Engineer: The target is an HPr domain-containing protein from Aeribacillus: MKKHEISVYLTKEMEPEYVISLVHEAIKFNSYILFQTKKLQLNAKSVLSMLGFSAFLEGHVVISAEGEDSLEAVKNLQDFLSPKCSKATSLA
The starting nanobody, numbered sequentially along its chain, is: QVQLQESGGGLVQPGGSLRLSCAASGDLSSIGYAGWYRQAPGHQRELVAVKVVDEEPRYTESVKGRFTISRDNARKMVYLQMNSLKPEDTAVYYCNAVVTLIGGPPGALYLYWGQGTQVTVSS

Predicted structure:
């Protein structure tokens, strides 16, 4: 089973409508997708979990996907979340 | 169609208490998520409290120990008990809820917002 992870750094609170859109992005993929912090592990395809706890996703968050499309899933979600992340300077 | 309607806002002195109510009406079957948000002038709307079915309530740090979210599932009501109010709690308070609809597609969830109720804490 393929598994990919990426880390993002969230600096802005997500409005409920944005969270619902994020869940809909995650649902497009067959992979099992989690958002993880030290204290939380959330199923990215669960509207209730994401809405209930996404306001507490701040700082370092790991997005993991497990499945055949796991690489595409994490890349797509990273791109979707970029407006809520701190800008990172790419150094090559 | 579902409507959420807040009530219970008003003017209160520091240290006082208010209980906000949010009544859900219309073709809803169940409430899976309920939340209270607030927006002060010049600020972005922020989460205050959230209750997901079968989960512990969660609160933003500034209200922990002072505010309590609760639900009455039979009456389709959501409440926010606000104690030990401070001037910085002054805001318009909005409820929202994620619901299922009567006769709707199995598993489909819908987000609704109320219109807001003003809470003012001042001497």
């Amino acid at each position: 089973m393929k598994k990919h992870e990426i880390s993002v750094y969230l600096t802005k609170e997500m409005e409920p409508e944005y969270v619902i859109s994020l869940v809909h992005e995650a649902i497009k993929f067959n992979s099992y997708i989690l958002f993880q912090t030290k204290k939380l592990q959330l199923n990215a395809k669960s509207v209730l979990s994401m809405l209930g706890f996404s306001a507490f996703l701040e700082g370092h968050v790991v997005i993991s996907a497990e499945g055949e499309d796991s690489l595409e899933a994490v890349k797509n979600l990273q791109d979707f979340l970029s407006p809520k992340c701190s800008k990172a300077t790419s150094l090559a | 169609q579902v409507q959420l309607q807040e009530s219970g806002g008003g003017l209160v002195q520091p240290g006082g208490s208010l209980r906000l109510s949010c009544a859900a009406s219309g073709d809803l079957s169940s409430i899976g998520y309920a939340g209270w948000y607030r927006q002060a002038p010049g600020h972005q709307r922020e989460l205050v409290a959230v209750k997901v079915v079968d989960e512990e309530p969660r609160y933003t740090e500034s209200v922990k120990g002072r505010f309590t979210i609760s639900r009455d599932n039979a009456r389709k009501m959501v409440y926010l008990q606000m104690n030990s109010l401070k001037p910085e709690d002054t805001a318009v308070y909005y409820c929202n809820a994620v619901v299922t609809l009567i006769g709707g597609p199995p598993g489909a969830l819908y987000l609704y917002w109320g219109q807001g109720t003003q809470v003012t804490v001042s001497s």

Analyst: All structures and binding effects here are computed predictions, not experimental measurements.

Engineer: What is the net effect of Y33L+V53A+L111Q on binding?

Analyst: A large predicted loss. In the starting binder, Tyr33 in CDR1 rests on target Leu51 and Gly52, Val53 grazes target Leu48, and Leu111 in CDR3 covers target Pro16, Glu17 and Ile20. The candidate cannot be placed reliably, so lost hydrophobic packing is only a plausible cause.

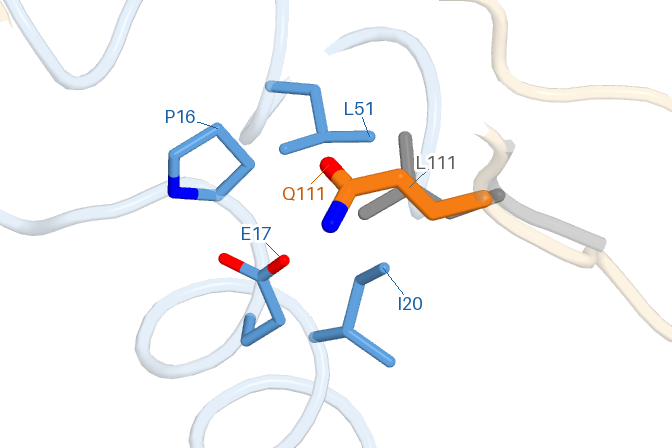
L111Q overlaid on the earlier pose near target Pro16, Glu17, Ile20 and Leu51, with the old side chain gray, the new orange and target residues blue. In every panel, a dashed line is a polar contact in that particular model; the discussion ignores those that don't recur across predictions.

Engineer: Is binding enhanced by G32K+E56P+Y59H?

Analyst: Yes, it is predicted to be enhanced, and this becomes the working design. Lys32 in CDR1 lies against target Leu48, which glycine hardly reached, perhaps using its long hydrocarbon stem. In CDR2, position 56 makes no lasting contact and position 59 still only brushes target Phe56. No single mutation can be credited.

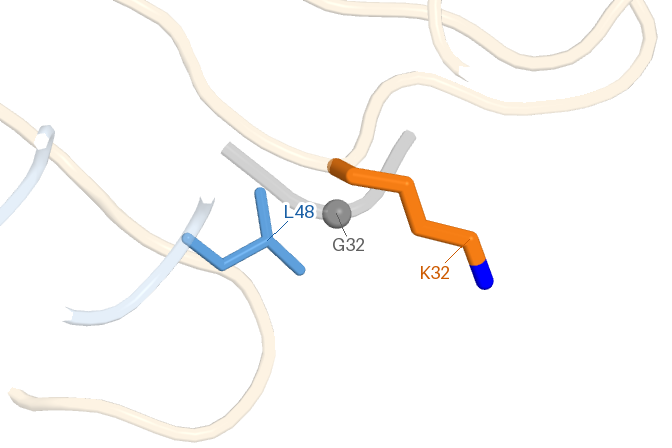
G32K beside target Leu48.

Engineer: Is the effect of E55Y+R58V on affinity positive, negative or null?

Analyst: Strongly negative in the prediction, with no dependable binding arrangement. Binder Glu55 only skimmed target Phe53, but Arg58 lay against both Phe53 and Phe56. Valine may be too short to cover those rings as well.

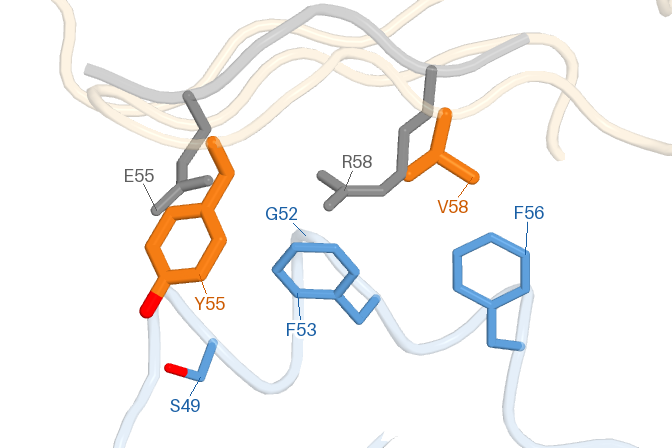
R58V and E55Y with target Ser49, Gly52, Phe53 and Phe56.

Engineer: What is the expected effect of Y33L+R58I+L111Y?

Analyst: It is expected to diminish binding greatly. Binder Leu33 keeps target Leu51 and trades Gly52 for Leu48, while Ile58 retains both phenylalanines. Binder Tyr111 keeps target Ile20 and exchanges Glu17 for Pro16 and Leu51, and Leu109 leaves target Val47. Much packing survives, so the contacts hardly explain a drop this large.

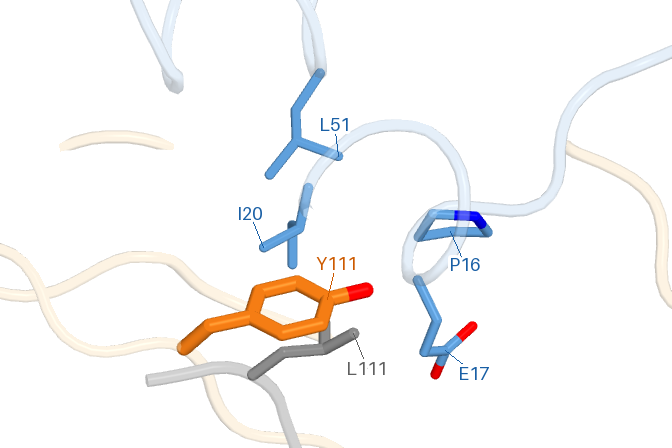
L111Y with target Pro16, Glu17, Ile20 and Leu51.

Engineer: What net effect does S29F+V53I+H59Y have?

Analyst: Essentially none is predicted, so the working design stays. Binder positions 29 and 53 have no stable target contact before or after, and the restored Tyr59 grazes target Phe56 as histidine did.

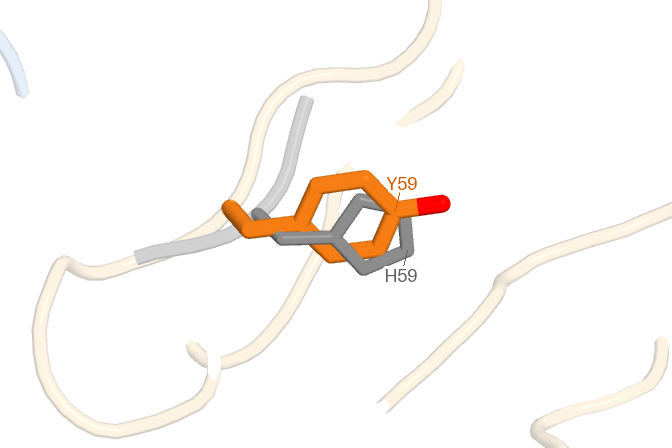
H59Y, with no target residue near enough to draw.

Engineer: Does Y33L+V52R+L111Y enhance binding?

Analyst: No, predicted binding is greatly diminished, and the candidate has no trustworthy placement. It replaces binder Tyr33, which covered target Leu51 and Gly52, and binder Leu111, which covered Glu17 and Ile20. A long, charged arginine may also fit poorly where Val52 lightly met target Leu48 and Gly52.

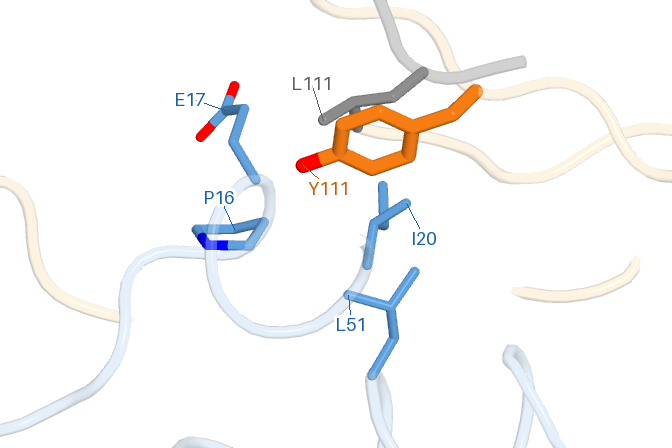
L111Y near target Pro16, Glu17, Ile20 and Leu51.

Engineer: Is E55Q+L111V positive, negative or null for affinity?

Analyst: Positive, as modelled, and both mutations are carried forward. The neutral binder Gln55 lightly touches target Leu48, Ser49 and Gly52 as well as Phe53, while the smaller Val111 keeps target Glu17 but releases Ile20. Binder Tyr33, Val52 and Val98 gain packing against target Pro16, Leu48 and Leu51 respectively, although Lys32 and Leu109 lose theirs on Leu48. Less bulk and charge may let the surfaces settle together differently.

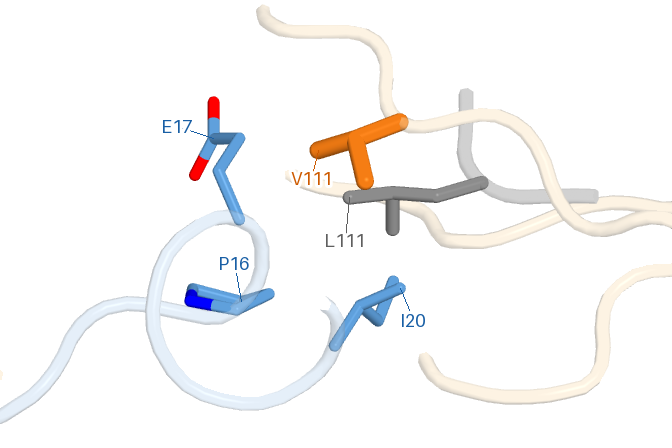
L111V with target Pro16, Glu17 and Ile20.

Engineer: What should I expect from Y33W+N96Q?

Analyst: Much weaker predicted binding. Binder Trp33 adds a hydrogen bond to the backbone of target Leu51, and Gln96 in CDR3 adds one to target Glu17. However, binder Val52, Val98 and Trp113 lose their packing on target Leu48, Leu51 and Glu15 respectively. The larger side chains may gain their bonds at the expense of the surrounding fit.

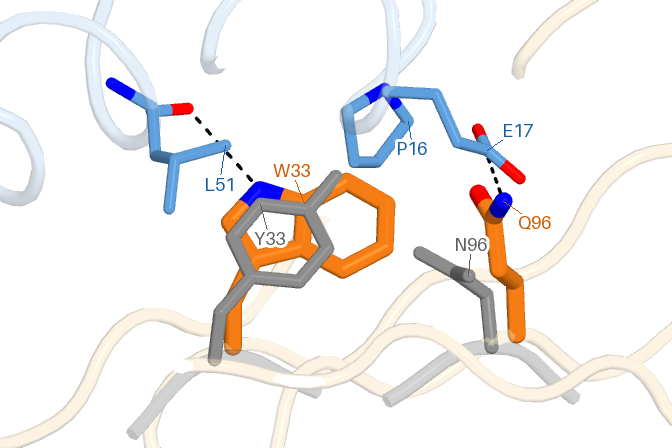
Y33W and N96Q with target Pro16, Glu17 and Leu51.

Engineer: What is the net effect of Y33M+V52Q+L109Y?

Analyst: A large net loss in computed binding. Binder Gln52 hydrogen-bonds to the target backbone at Leu48 and Gly52, and Tyr109 reaches Leu48 as well as Val47. But Met33 lacks tyrosine's contact with target Pro16, and binder Glu46 approaches the similarly charged target Glu13. Those costs may outweigh the additions.

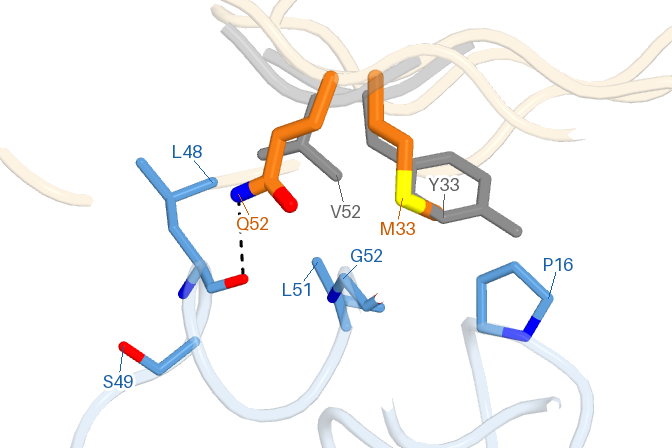
V52Q and Y33M with target Pro16, Leu48, Ser49, Leu51 and Gly52.

Engineer: Is binding enhanced by A34S+G104A+Y110T?

Analyst: Yes, the prediction improves, making this the working design. None of these positions, in CDR1 and CDR3, holds a steady target contact before or after. Binder Val98 gains packing on target Pro16, so an indirect adjustment of the loops is possible, but the contacts leave the cause unclear.

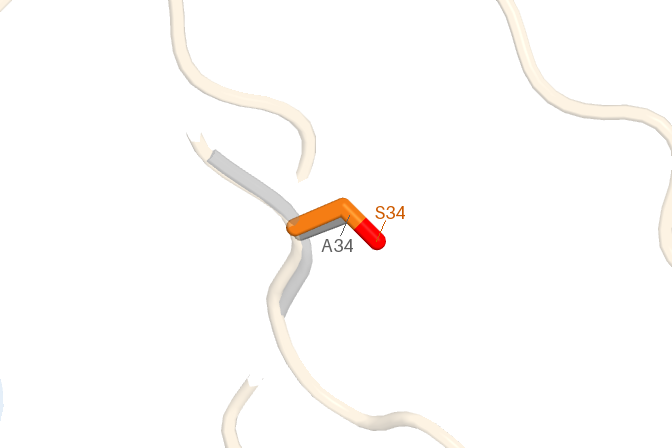
A34S, with no target residue near enough to draw.

Engineer: Is the effect of V50Y+Q55S+R58L positive, negative or null?

Analyst: Strongly negative for predicted affinity, with no reliable complex. In the working design's CDR2, Val50 meets target Phe56, and Gln55 now hydrogen-bonds to the backbone of target Leu48. Binder Arg58 bonds to the backbone of target Gly52 while covering Phe53 and Phe56. Leucine's side chain cannot make that bond, serine may fall short, and tyrosine may crowd the site.

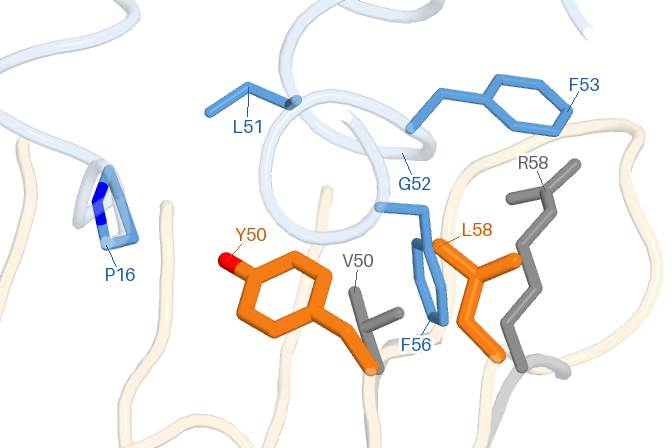
R58L and V50Y overlaid on the earlier pose, with target Pro16, Leu51, Gly52, Phe53 and Phe56.

Engineer: What is Q55R+H59E+N96M expected to do?

Analyst: It is expected to diminish binding sharply. Binder His59 and Asn96 only brushed target Phe56 and Pro16 respectively, so replacing Gln55, with its bond to target Leu48, is a reasonable suspect. With no credible pose for the candidate, that remains a guess.

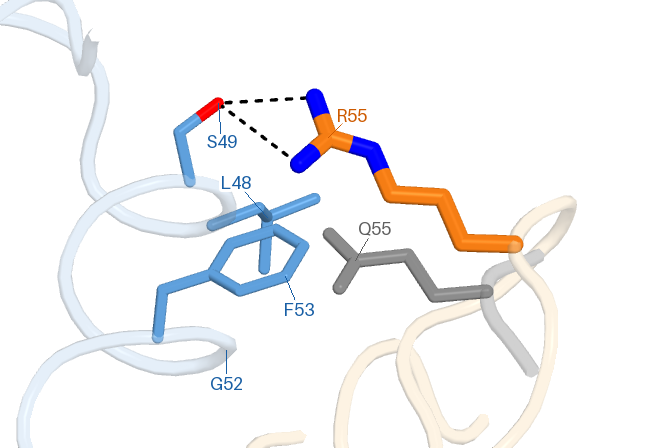
Q55R with target Leu48, Ser49, Gly52 and Phe53.

Engineer: What is the net result of Y33I+Q55S?

Analyst: A large predicted loss, again without a dependable placement. The binder gives up the ring that spanned target Pro16 and Leu51, and the glutamine that reached the backbone of Leu48. Both replacements may be too short for those roles.

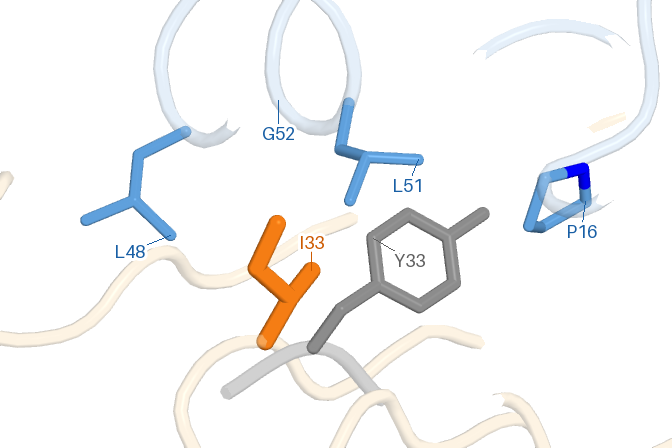
Y33I with target Pro16, Leu48, Leu51 and Gly52.

Engineer: Does K32L+Q55D+V111L enhance binding?

Analyst: No, modelled binding falls steeply. Binder Leu32 gains packing on target Leu48, and Leu111 on target Ile20. Yet Asp55 loses the bond to Leu48's backbone, plausibly because aspartate is shorter and cannot donate a hydrogen bond. Binder Arg58 also loses its bond to target Gly52, while Tyr33 and Val50 come away from target Pro16 and Phe56 respectively.

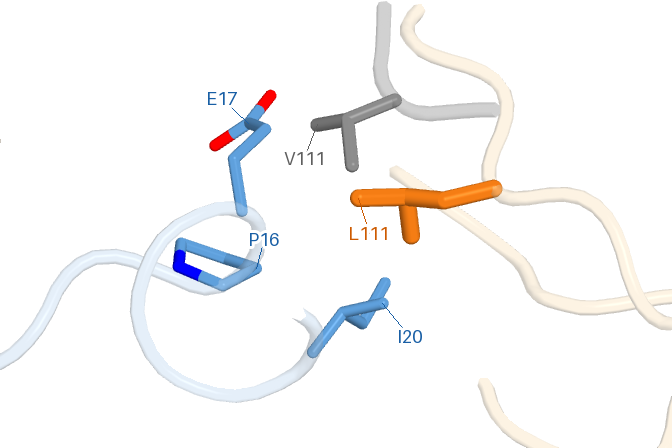
V111L with target Pro16, Glu17 and Ile20.

Engineer: Is Y33V+V50P positive, negative or null?

Analyst: Strongly negative, by prediction. Binder Val33 keeps target Leu51 but misses Pro16, and both Pro50 and framework Leu47 lose target Phe56. The bonds from binder Gln55 and Arg58 to the target backbone disappear too. Proline may distort the strand supporting CDR2.

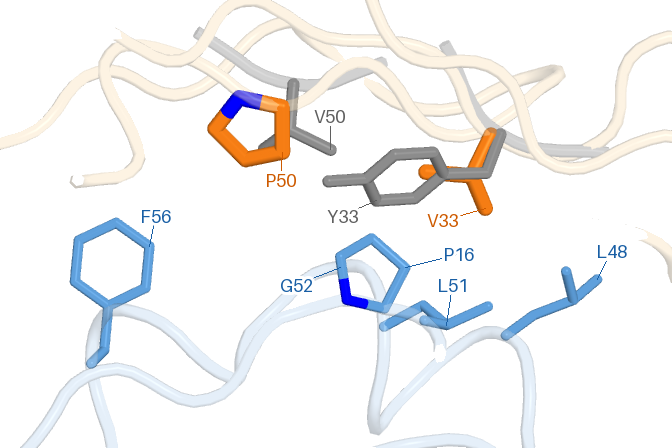
Y33V and V50P with target Pro16, Leu48, Leu51, Gly52 and Phe56.

Engineer: What is the expected effect of Y33V+L109Y+V111I?

Analyst: Binding is expected to be much weaker. Binder Tyr109 keeps target Val47 and Ile111 adds target Ile20, but Val33 again misses target Pro16. Binder Val50 leaves target Phe56, and Gln55 and Arg58 lose their backbone bonds. These losses recur without proline, suggesting that changes outside CDR2 can unseat it.

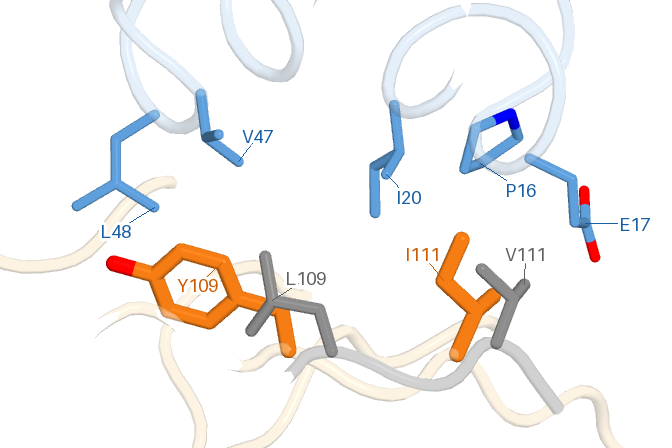
V111I and L109Y with target Pro16, Glu17, Ile20, Val47 and Leu48.

Engineer: What net effect comes from Y33P+L109A?

Analyst: A large loss in predicted binding, with the complex left uncertain. Binder Tyr33 covered target Pro16 and Leu51, and Leu109 covered target Val47. Shrinking both probably removes hydrophobic packing, and proline may also reshape CDR1.

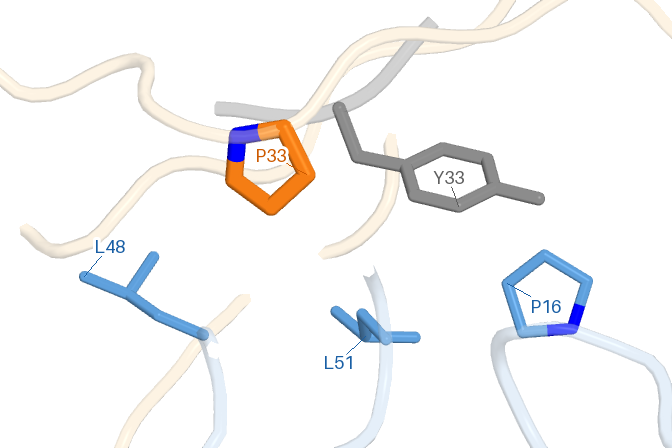
Y33P with target Pro16, Leu48 and Leu51.

Engineer: Is binding enhanced by Y33N+R58V+N96Q?

Analyst: No, it is greatly diminished in the prediction, and the binder shifts position. Its Asn33 bonds to the backbone of target Leu48 instead of covering Pro16 and Leu51. Binder Val58 keeps both phenylalanines but loses the bond to target Gly52, and Gln96 makes no lasting contact. Framework Arg45 loses its salt bridge to target Glu15, and Leu47 its backbone bond to target Glu13, which probably adds to the cost.

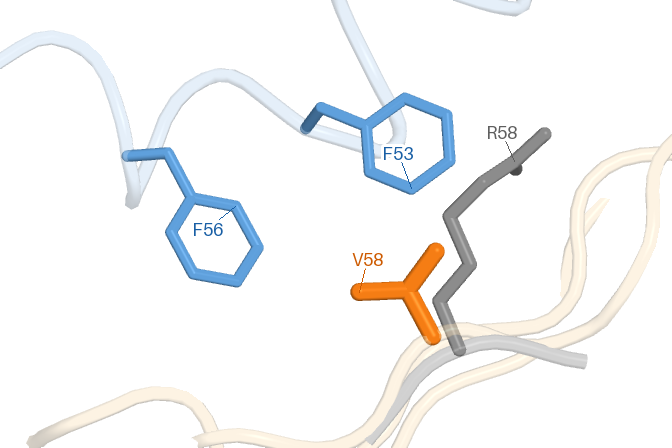
R58V with target Phe53 and Phe56, the old binder overlaid on the new pose.

Engineer: Which design comes out best overall?

Analyst: The one combining G32K+E56P+Y59H, E55Q+L111V and A34S+G104A+Y110T. It is predicted to bind far better than the start, with a confidently modelled interface: QVQLQESGGGLVQPGGSLRLSCAASGDLSSIKYSGWYRQAPGHQRELVAVKVVDQPPRHTESVKGRFTISRDNARKMVYLQMNSLKPEDTAVYYCNAVVTLIGAPPGALTVYWGQGTQVTVSS

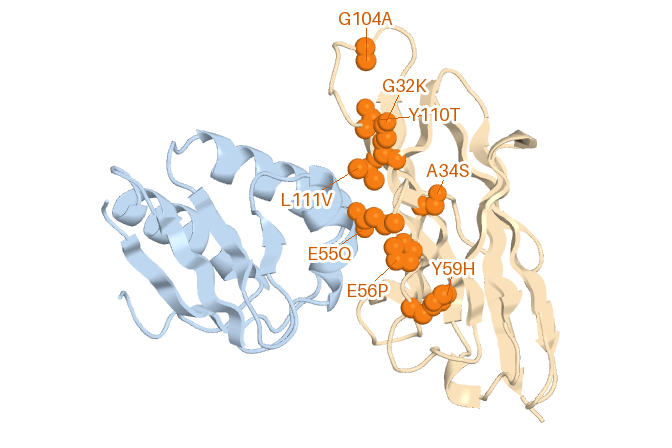
The final complex, with the target pale blue, the binder pale orange and side chains that differ from the start as orange spheres.

Engineer: What does this target want from a binder?

Analyst: The predictions favor close packing over its hydrophobic helical surface, secured by a few polar contacts. On the binder, that means tyrosine at 33 across target Pro16 and Leu51, glutamine at 55 bonding to the backbone of target Leu48, and arginine at 58 covering target Phe53 and Phe56 while bonding to Gly52. Compact valines at 50, 52, 53, 98 and 111 fill in around them, with Leu109 on target Val47. Binder Arg45, Leu47 and Trp113 hold the target's acidic stretch at Glu15, Glu13 and Glu17 respectively.

The predictions disfavor every candidate that replaces binder Tyr33 or Arg58, and those that gain packing or hydrogen bonds while disturbing the CDR2 bonds to the target backbone. Because the mutations always come in groups, each single-position preference remains an inference.